# Mutating a minibinder against a Sphingobacteriaceae LuxR-type protein

The target is an HTH luxR-type domain-containing protein from Sphingobacteriaceae.

Target sequence: MKDHEDQVLLIRLSEGDEKAFLMLYDRHWERLFIYAVHIVKDQDEAEDVIQEVFAKLWRIKESLLDVKNLSAYLITITKNQALRSILNSKRMNDGLHSFVDYIDAHYPSIEKEYEARELATLIDKHIDRLPEKMREIFVLSRENGLSNKEIAKSLNISEHTVKKQINNSLKRIRSNIRYILLIFIS

Starting binder: SKKDLIELFPKMASIIGPPGDDPYELLYNPDDPEIMEKFVKEWAEVLEMDEEEVRKALEKMLERIK

Folding the sequences together gives this model.
């Protein structure tokens, strides 16, 4: 089964082995590319998605040793990257990006009490103000999708410490998100 | 604006939801009551808010995005 071979390559990758990285790329890229194409419906954009997925994999390579199913993990981050690409893109795409096209074509003149852009920036500021270690753990969890066990091994700390730091990060950010939601109710 | 809300919603969803969940799922399926209920329960638990408050907020955000 390919899962055992992936685990061997992940160990080598965590040690900075570029050949192991290329072997993981060769084993997975085509399936991920086909998946990304179905989402973004553009081969060049799907290529960019795949490049970003594997660039992320390389950046967090030391954090991947406890990933139990690399194929499922890669599909998950490919999906997230492809959807982010659609949402951030200002380009029109027939049918596939109907969500973006619908929004662009129907700019509402409806006034909002608070600009959502300012609220999103406020959340980013609170994440950036987290103590460096806490922020690192939070980003690995929420942006990179690593489990507490995977993060703990990557950073050589206990799972208890990881869970505590994530909870503390959420506590610092939670009141801002509550505030934002209450604005929309009122 | 709609573009700003579409940026804000998934940012909040990615923070609240567990790793690996799709932060865009409700945006793509705004009329699916099971997906709405999933988000309502998750957000209420994490944010320590009433489910009805969360549901009302999500419904109003989705209405403005339409």
């Amino acid at each position: 089964m390919k899962d055992h071979e992936d685990q061997v390559l992940l160990i080598r990758l965590s040690e900075g082995d570029e050949k192991a990285f290329l072997m993981l790329y060769d084993r997975h890229w085509e399936r991920l590319f086909i998946y990304a194409v179905h989402i973004v419906k553009d081969q060049d954009e799907a290529e960019d998605v795949i490049q970003e997925v594997f660039a992320k994999l390389w950046r967090i390579k030391e954090s991947l040793l406890d990933v139990k199913n690399l194929s499922a993990y890669l599909i998950t981050i490919t999906k997230n990257q492809a959807l982010r690409s659609i949402l951030n893109s200002k380009r029109m795409n027939d049918g596939l990006h109907s969500f973006v096209d619908y929004i662009d074509a129907h700019y509402p003149s409806i006034e909002k009490e608070y600009e959502a852009r300012e609220l999103a920036t406020l959340i980013d500021k609170h994440i950036d103000r987290l103590p460096e270690k806490m922020r690192e753990i939070f980003v690995l969890s929420r942006e990179n999708g690593l489990s507490n066990k995977e993060i703990a091994k990557s950073l050589n700390i206990s799972e208890h410490t990881v869970k505590k730091q994530i909870n503390n990060s959420l506590k610092r950010i939670r009141s801002n998100i509550r505030y934002i939601l209450l604005i929309f109710i009122s | 604006s709609k573009k700003d809300l579409i940026e804000l919603f998934p940012k909040m969803a990615s923070i609240i939801g567990p790793p690996g969940d799709d932060p865009y799922e409700l945006l793509y399926n705004p009329d699916d009551p099971e997906i709405m209920e999933k988000f309502v329960k998750e957000w209420a638990e994490v944010l320590e808010m009433d489910e009805e408050e969360v549901r009302k907020a999500l419904e109003k955000m989705l209405e403005r995005i339409k």

Every structure and outcome here was computed, and none was measured.

1. With K11Q and I65V, the binder's predicted grip loosened. No reliable pose emerged. Binder Lys11 had lain against target Ala120 and Ile123 and formed a salt bridge with Asp124, while binder Ile65 had no consistent contact. Glutamine is uncharged, so losing the bridge was the likelier cause.

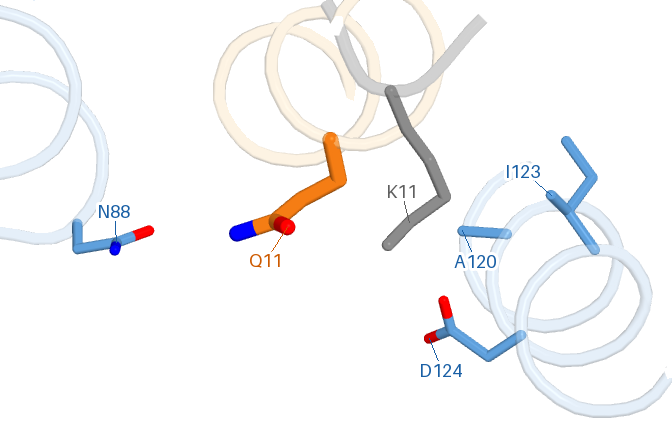
K11Q on the earlier pose near target Ala120, Ile123 and Asp124, with the old side chain gray, the new one orange and target residues blue. Dashes in these pictures mark polar contacts in a single prediction; a bond that most other predictions lack is treated as absent in the text.

2. The modelled grip of the L8V, P19N and M61L design was looser than before. In the binder's first helix, Leu8 had touched target Ala116, Leu119, Ala120, Ile180 and Phe184; the shorter valine reached only Ala116 and Leu119, suggesting an underfilled hydrophobic patch. Binder Asn19 lost proline's contact with target Gly145, while Leu61 still met target Phe184.

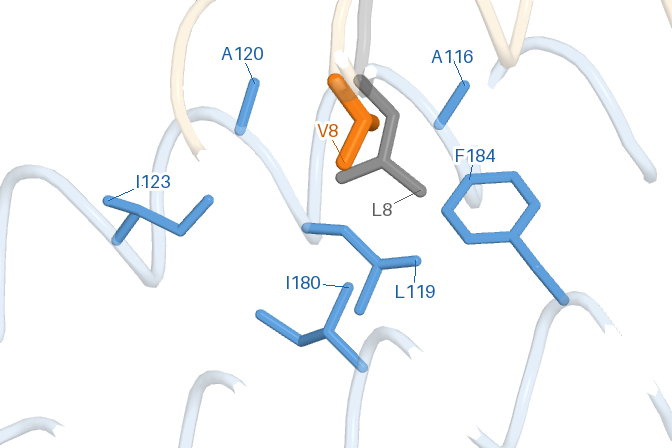
L8V with target Ala116, Leu119, Ala120, Ile180 and Phe184.

3. One would expect the L47F and R64T design to bind far more weakly than the incumbent, the best design so far. Its placement was uncertain. Binder Leu47, in the third helix, had nestled against target Arg174 and Ile177, where a rigid ring may fit poorly. Threonine was probably also too short to replace binder Arg64 against target Phe184.

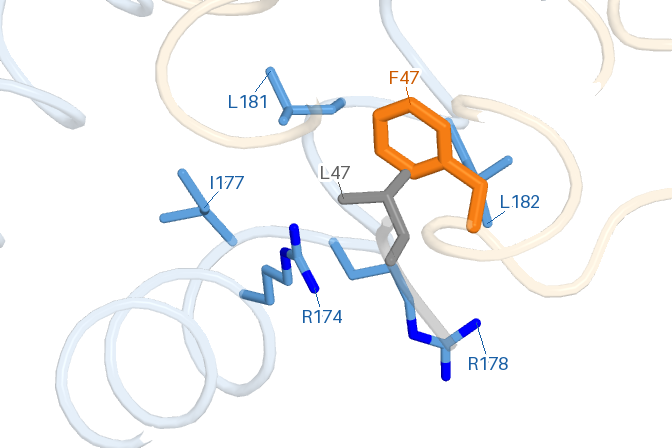
L47F with target Arg174, Ile177, Arg178 and Leu181.

4. Predicted affinity after K11L and V46Q stood below the incumbent's. Binder Leu11 kept the contacts with target Ala120 and Ile123 but gave up the Asp124 salt bridge, again suggesting that the charge mattered. Binder Gln46 preserved valine's backbone hydrogen bond to target Arg174. The pose also shifted, and binder Leu8 lost target Ile180.

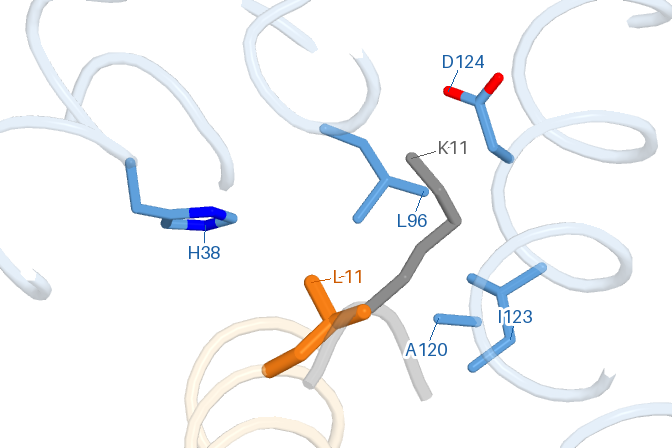
K11L with target Ala120, Ile123 and Asp124.

5. L8V and P23L loosened the computed grip greatly, leaving no dependable pose. Valine presumably underfilled the patch around binder position 8 again. Binder Pro23 had made no regular target contact, but proline restricts the backbone, so replacing it may have disturbed its loop.

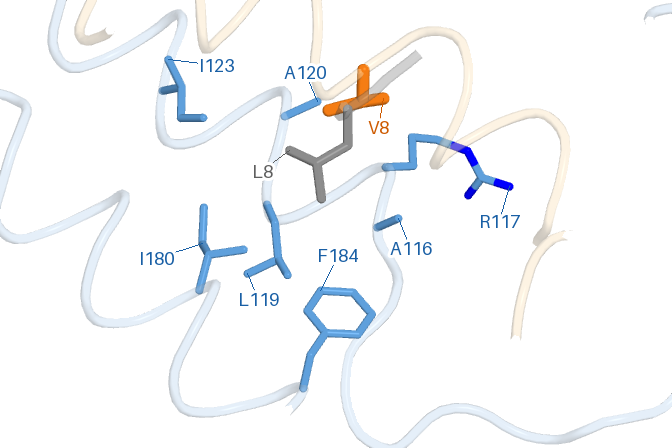
L8V on the earlier pose near target Ala116, Leu119, Ile180 and Phe184.

6. The predicted grip of the L5F and K60E design was much looser than before, and its position was unresolved. Binder Leu5 had sat against target Ala116 and Phe184, where phenylalanine might be crowded. Binder Lys60, in the fourth helix, had hydrogen-bonded to the backbone of target Ile185, and glutamate cannot act as the same donor. Either change could have been responsible.

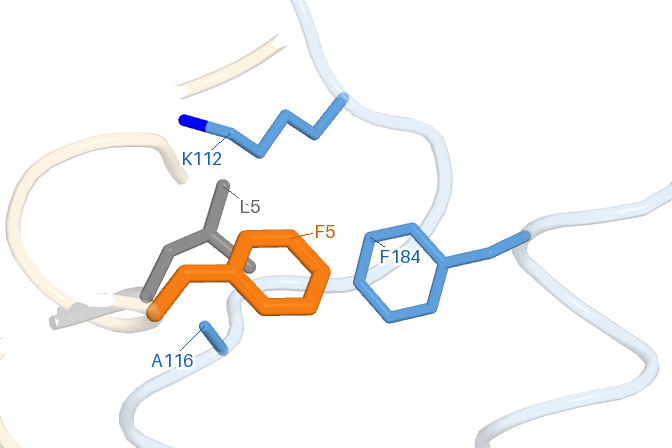
L5F on the earlier pose near target Lys112, Ala116 and Phe184.

7. The L8Y and M61T design was expected to bind far more weakly than the incumbent. No trustworthy pose was found. Tyrosine brought a bulky ring and a hydroxyl to binder Leu8's nonpolar site, while the small, polar threonine probably covered target Phe184 less well than binder Met61 had.

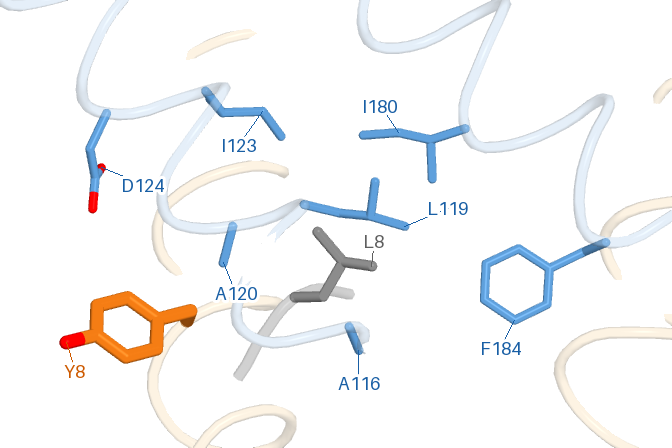
L8Y on the earlier pose near target Leu119, Ile123, Ile180 and Phe184.

8. Modelled affinity after L8Y and M49F fell below the incumbent's, again without a clear pose. Binder Met49 had extended from a loop onto target Arg178 and Leu181, and phenylalanine is less able to mould itself to a surface. Tyr8 was shared with the previous design, which suggested a poor fit there, though it was never tried alone.

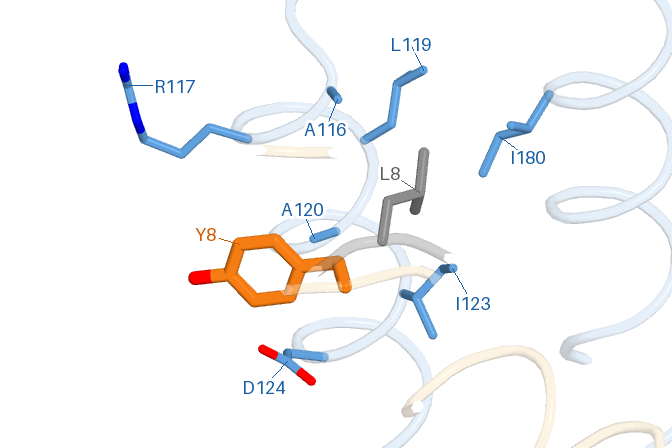
L8Y on the earlier pose near target Ala116, Leu119, Ala120 and Ile180.

9. With S14R, W43F and K56E, the predicted grip tightened, and this design became the incumbent. Binder Ser14 had only grazed target Arg142, whereas the longer arginine rested against it. Binder Phe43 and Glu56 kept their predecessors' contacts with target Leu181 and Ile185, respectively. The pose shifted, bringing binder Val46 onto target Leu170 and binder Leu47 onto Leu181. This added packing may have helped, but no single mutation could be credited.

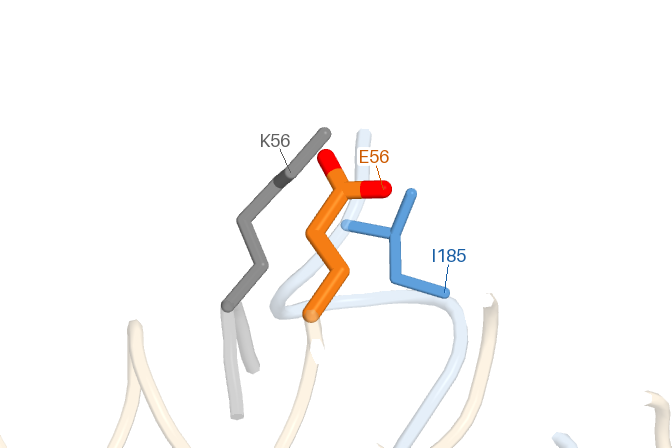
K56E beside target Ile185.

10. The computed grip of the L8A, L47E and A57G design was far looser than before, with no settled pose. Alanine removed most of binder Leu8's side chain, and glutamate put a charge where binder Leu47 had met target Ile177 and Leu181. Glycine removed binder Ala57's methyl group from target Leu181 and Ile185 and may have weakened the helix. All plausibly eroded hydrophobic packing.

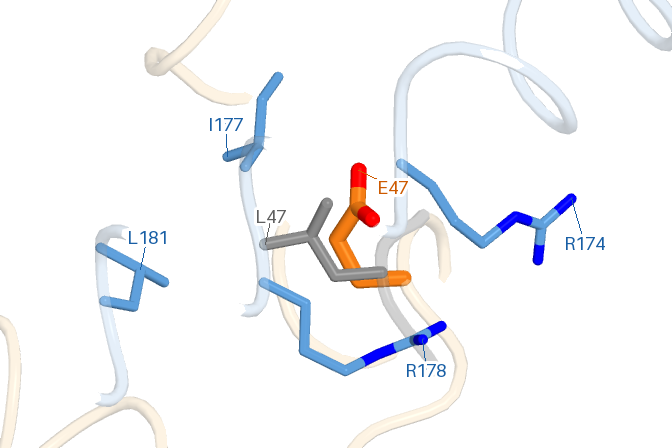
L47E on the earlier pose near target Arg174, Ile177, Arg178 and Leu181.

11. One would expect the P10G and E45K design to bind more tightly than the incumbent, which it replaced. Neither binder position made lasting contact with the target before or after, and binder Pro19 lost target Gly145, so the contacts did not explain the gain. Removing a proline from the first helix may have eased strain, or the charge reversal may have helped indirectly.

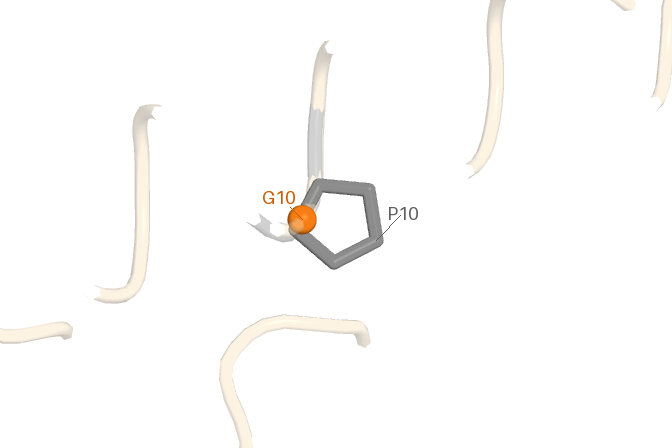
P10G, with no target residue close enough to draw.

12. Predicted affinity after P18G and L58F stood above the incumbent's, and both mutations were carried forward. Previously without steady contacts, binder positions 18 and 58 now brushed target Arg142 and Leu181, respectively. Binder Pro19 settled onto target Gly145 and Leu146, although binder Ile15 lost target Ile127. Glycine's flexibility may have let the loop fit better, but its effect was not separated from Phe58's.

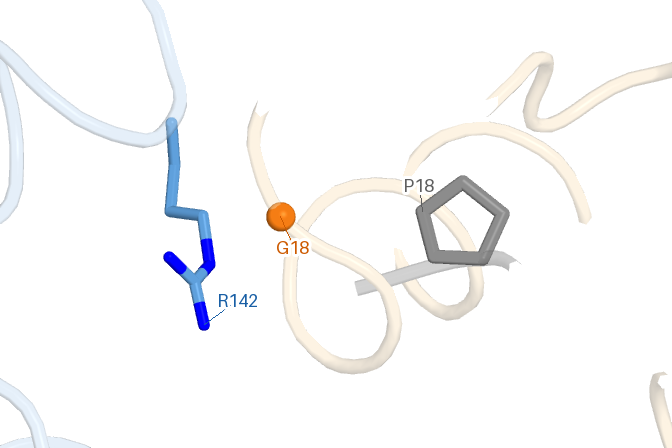
P18G beside target Arg142.

13. With I15R and L47E, the modelled grip loosened sharply, and the binder could not be placed reliably. Binder Ile15 had lain against target Phe138 and Ile177, and binder Leu47 also touched Ile177. Both mutations therefore put charges on a hydrophobic surface, probably at a high cost in shedding water. Nearby target Arg174 and Arg178 apparently did not make up for this by attracting Glu47.

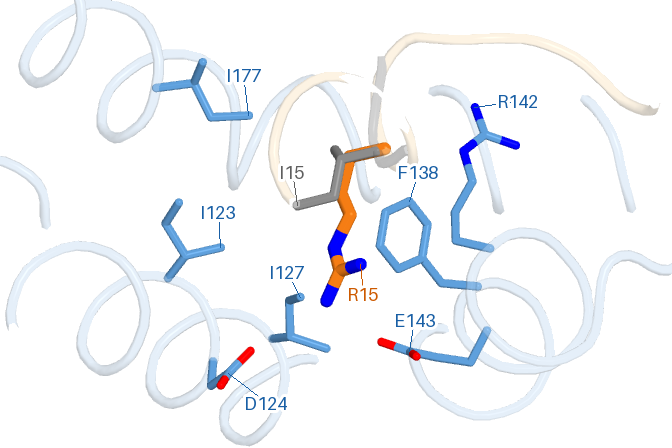
I15R on the earlier pose near target Ile127, Phe138, Arg142 and Ile177.

14. The predicted grip of the D4K and R14Q design was much looser than before. Binder Lys4 still touched target Arg117, but aspartate's salt bridge had given way to a pairing of positive charges, the likelier culprit. Binder Gln14 stayed against target Arg142 and added a hydrogen bond to its backbone. Elsewhere, binder Pro19 lost target Gly145 and Leu146.

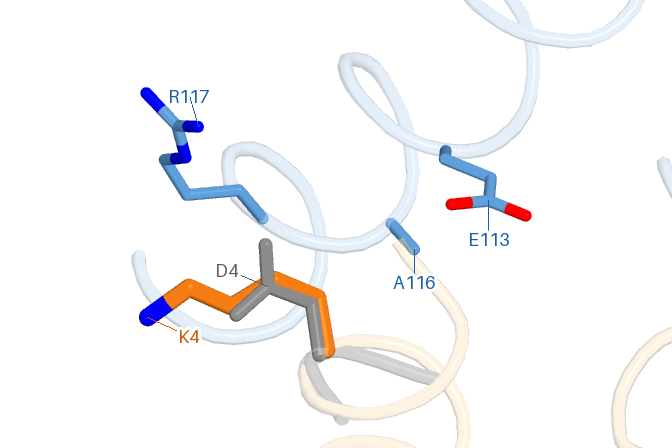
D4K with target Glu113, Ala116 and Arg117.

15. The L5E, K11E and A57L design was expected to bind far more weakly than the incumbent. Binder Glu11 faced target Asp124 with a like charge, replacing the salt bridge with probable repulsion. Binder Glu5 kept target Phe184 but lost Ala116, while binder Leu57 added target Ile185. The pose shifted, and binder Ile15 and Ile16 came away from target Ile177.

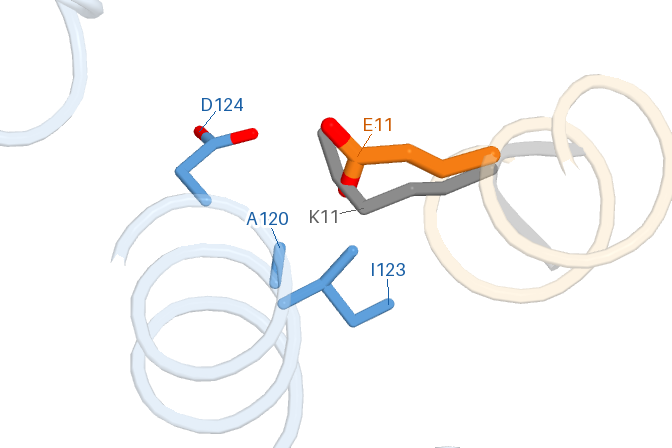
K11E with target Ala120, Ile123 and Asp124.

The best design overall was design 12, predicted to bind far better than the start. It carried P10G, S14R, P18G, W43F, E45K, K56E and L58F.

Final binder: SKKDLIELFGKMARIIGGPGDDPYELLYNPDDPEIMEKFVKEFAKVLEMDEEEVREAFEKMLERIK

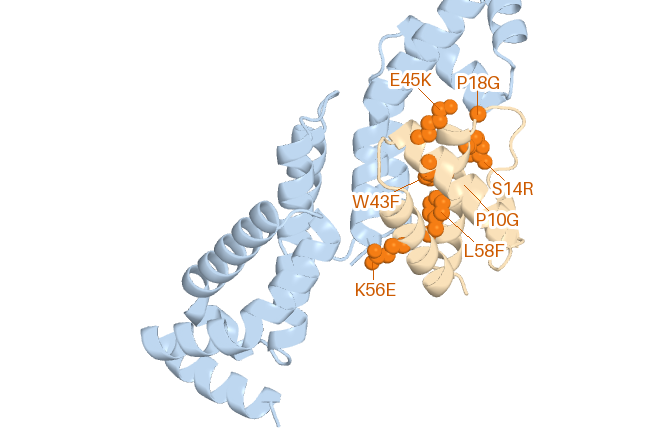
The final complex, with the target pale blue, the binder pale orange and side chains that differ from the start as orange spheres.

Mutations always came in groups, so the preferences at individual positions are inferences. The predictions favor a hydrophobic core of medium-sized binder side chains: Leu5 and Leu8 on the target patch around Ala116 and Phe184, and Met12, Ile15, Ile16, Leu47 and Met49 along target Phe138, Ile177, Ile180 and Leu181. Binder Lys60, Met61 and Arg64 cover target Phe184.

Around this core, they favor complementary charges, with binder Asp4 at target Arg117, Lys11 at Asp124 and Glu48 at Arg174. The backbones of binder residues 15, 46 and 47 hydrogen-bond to target Arg142, Arg174 and Arg178, respectively. Gains accompanied changes at the margins, including a longer side chain at binder position 14 and glycine for proline at 10 and 18.

The predictions argue against shrinking binder Leu8, placing aromatic rings at 5, 8 or 47, putting charges at 5, 15 or 47, and giving up the salt bridges at 4 and 11.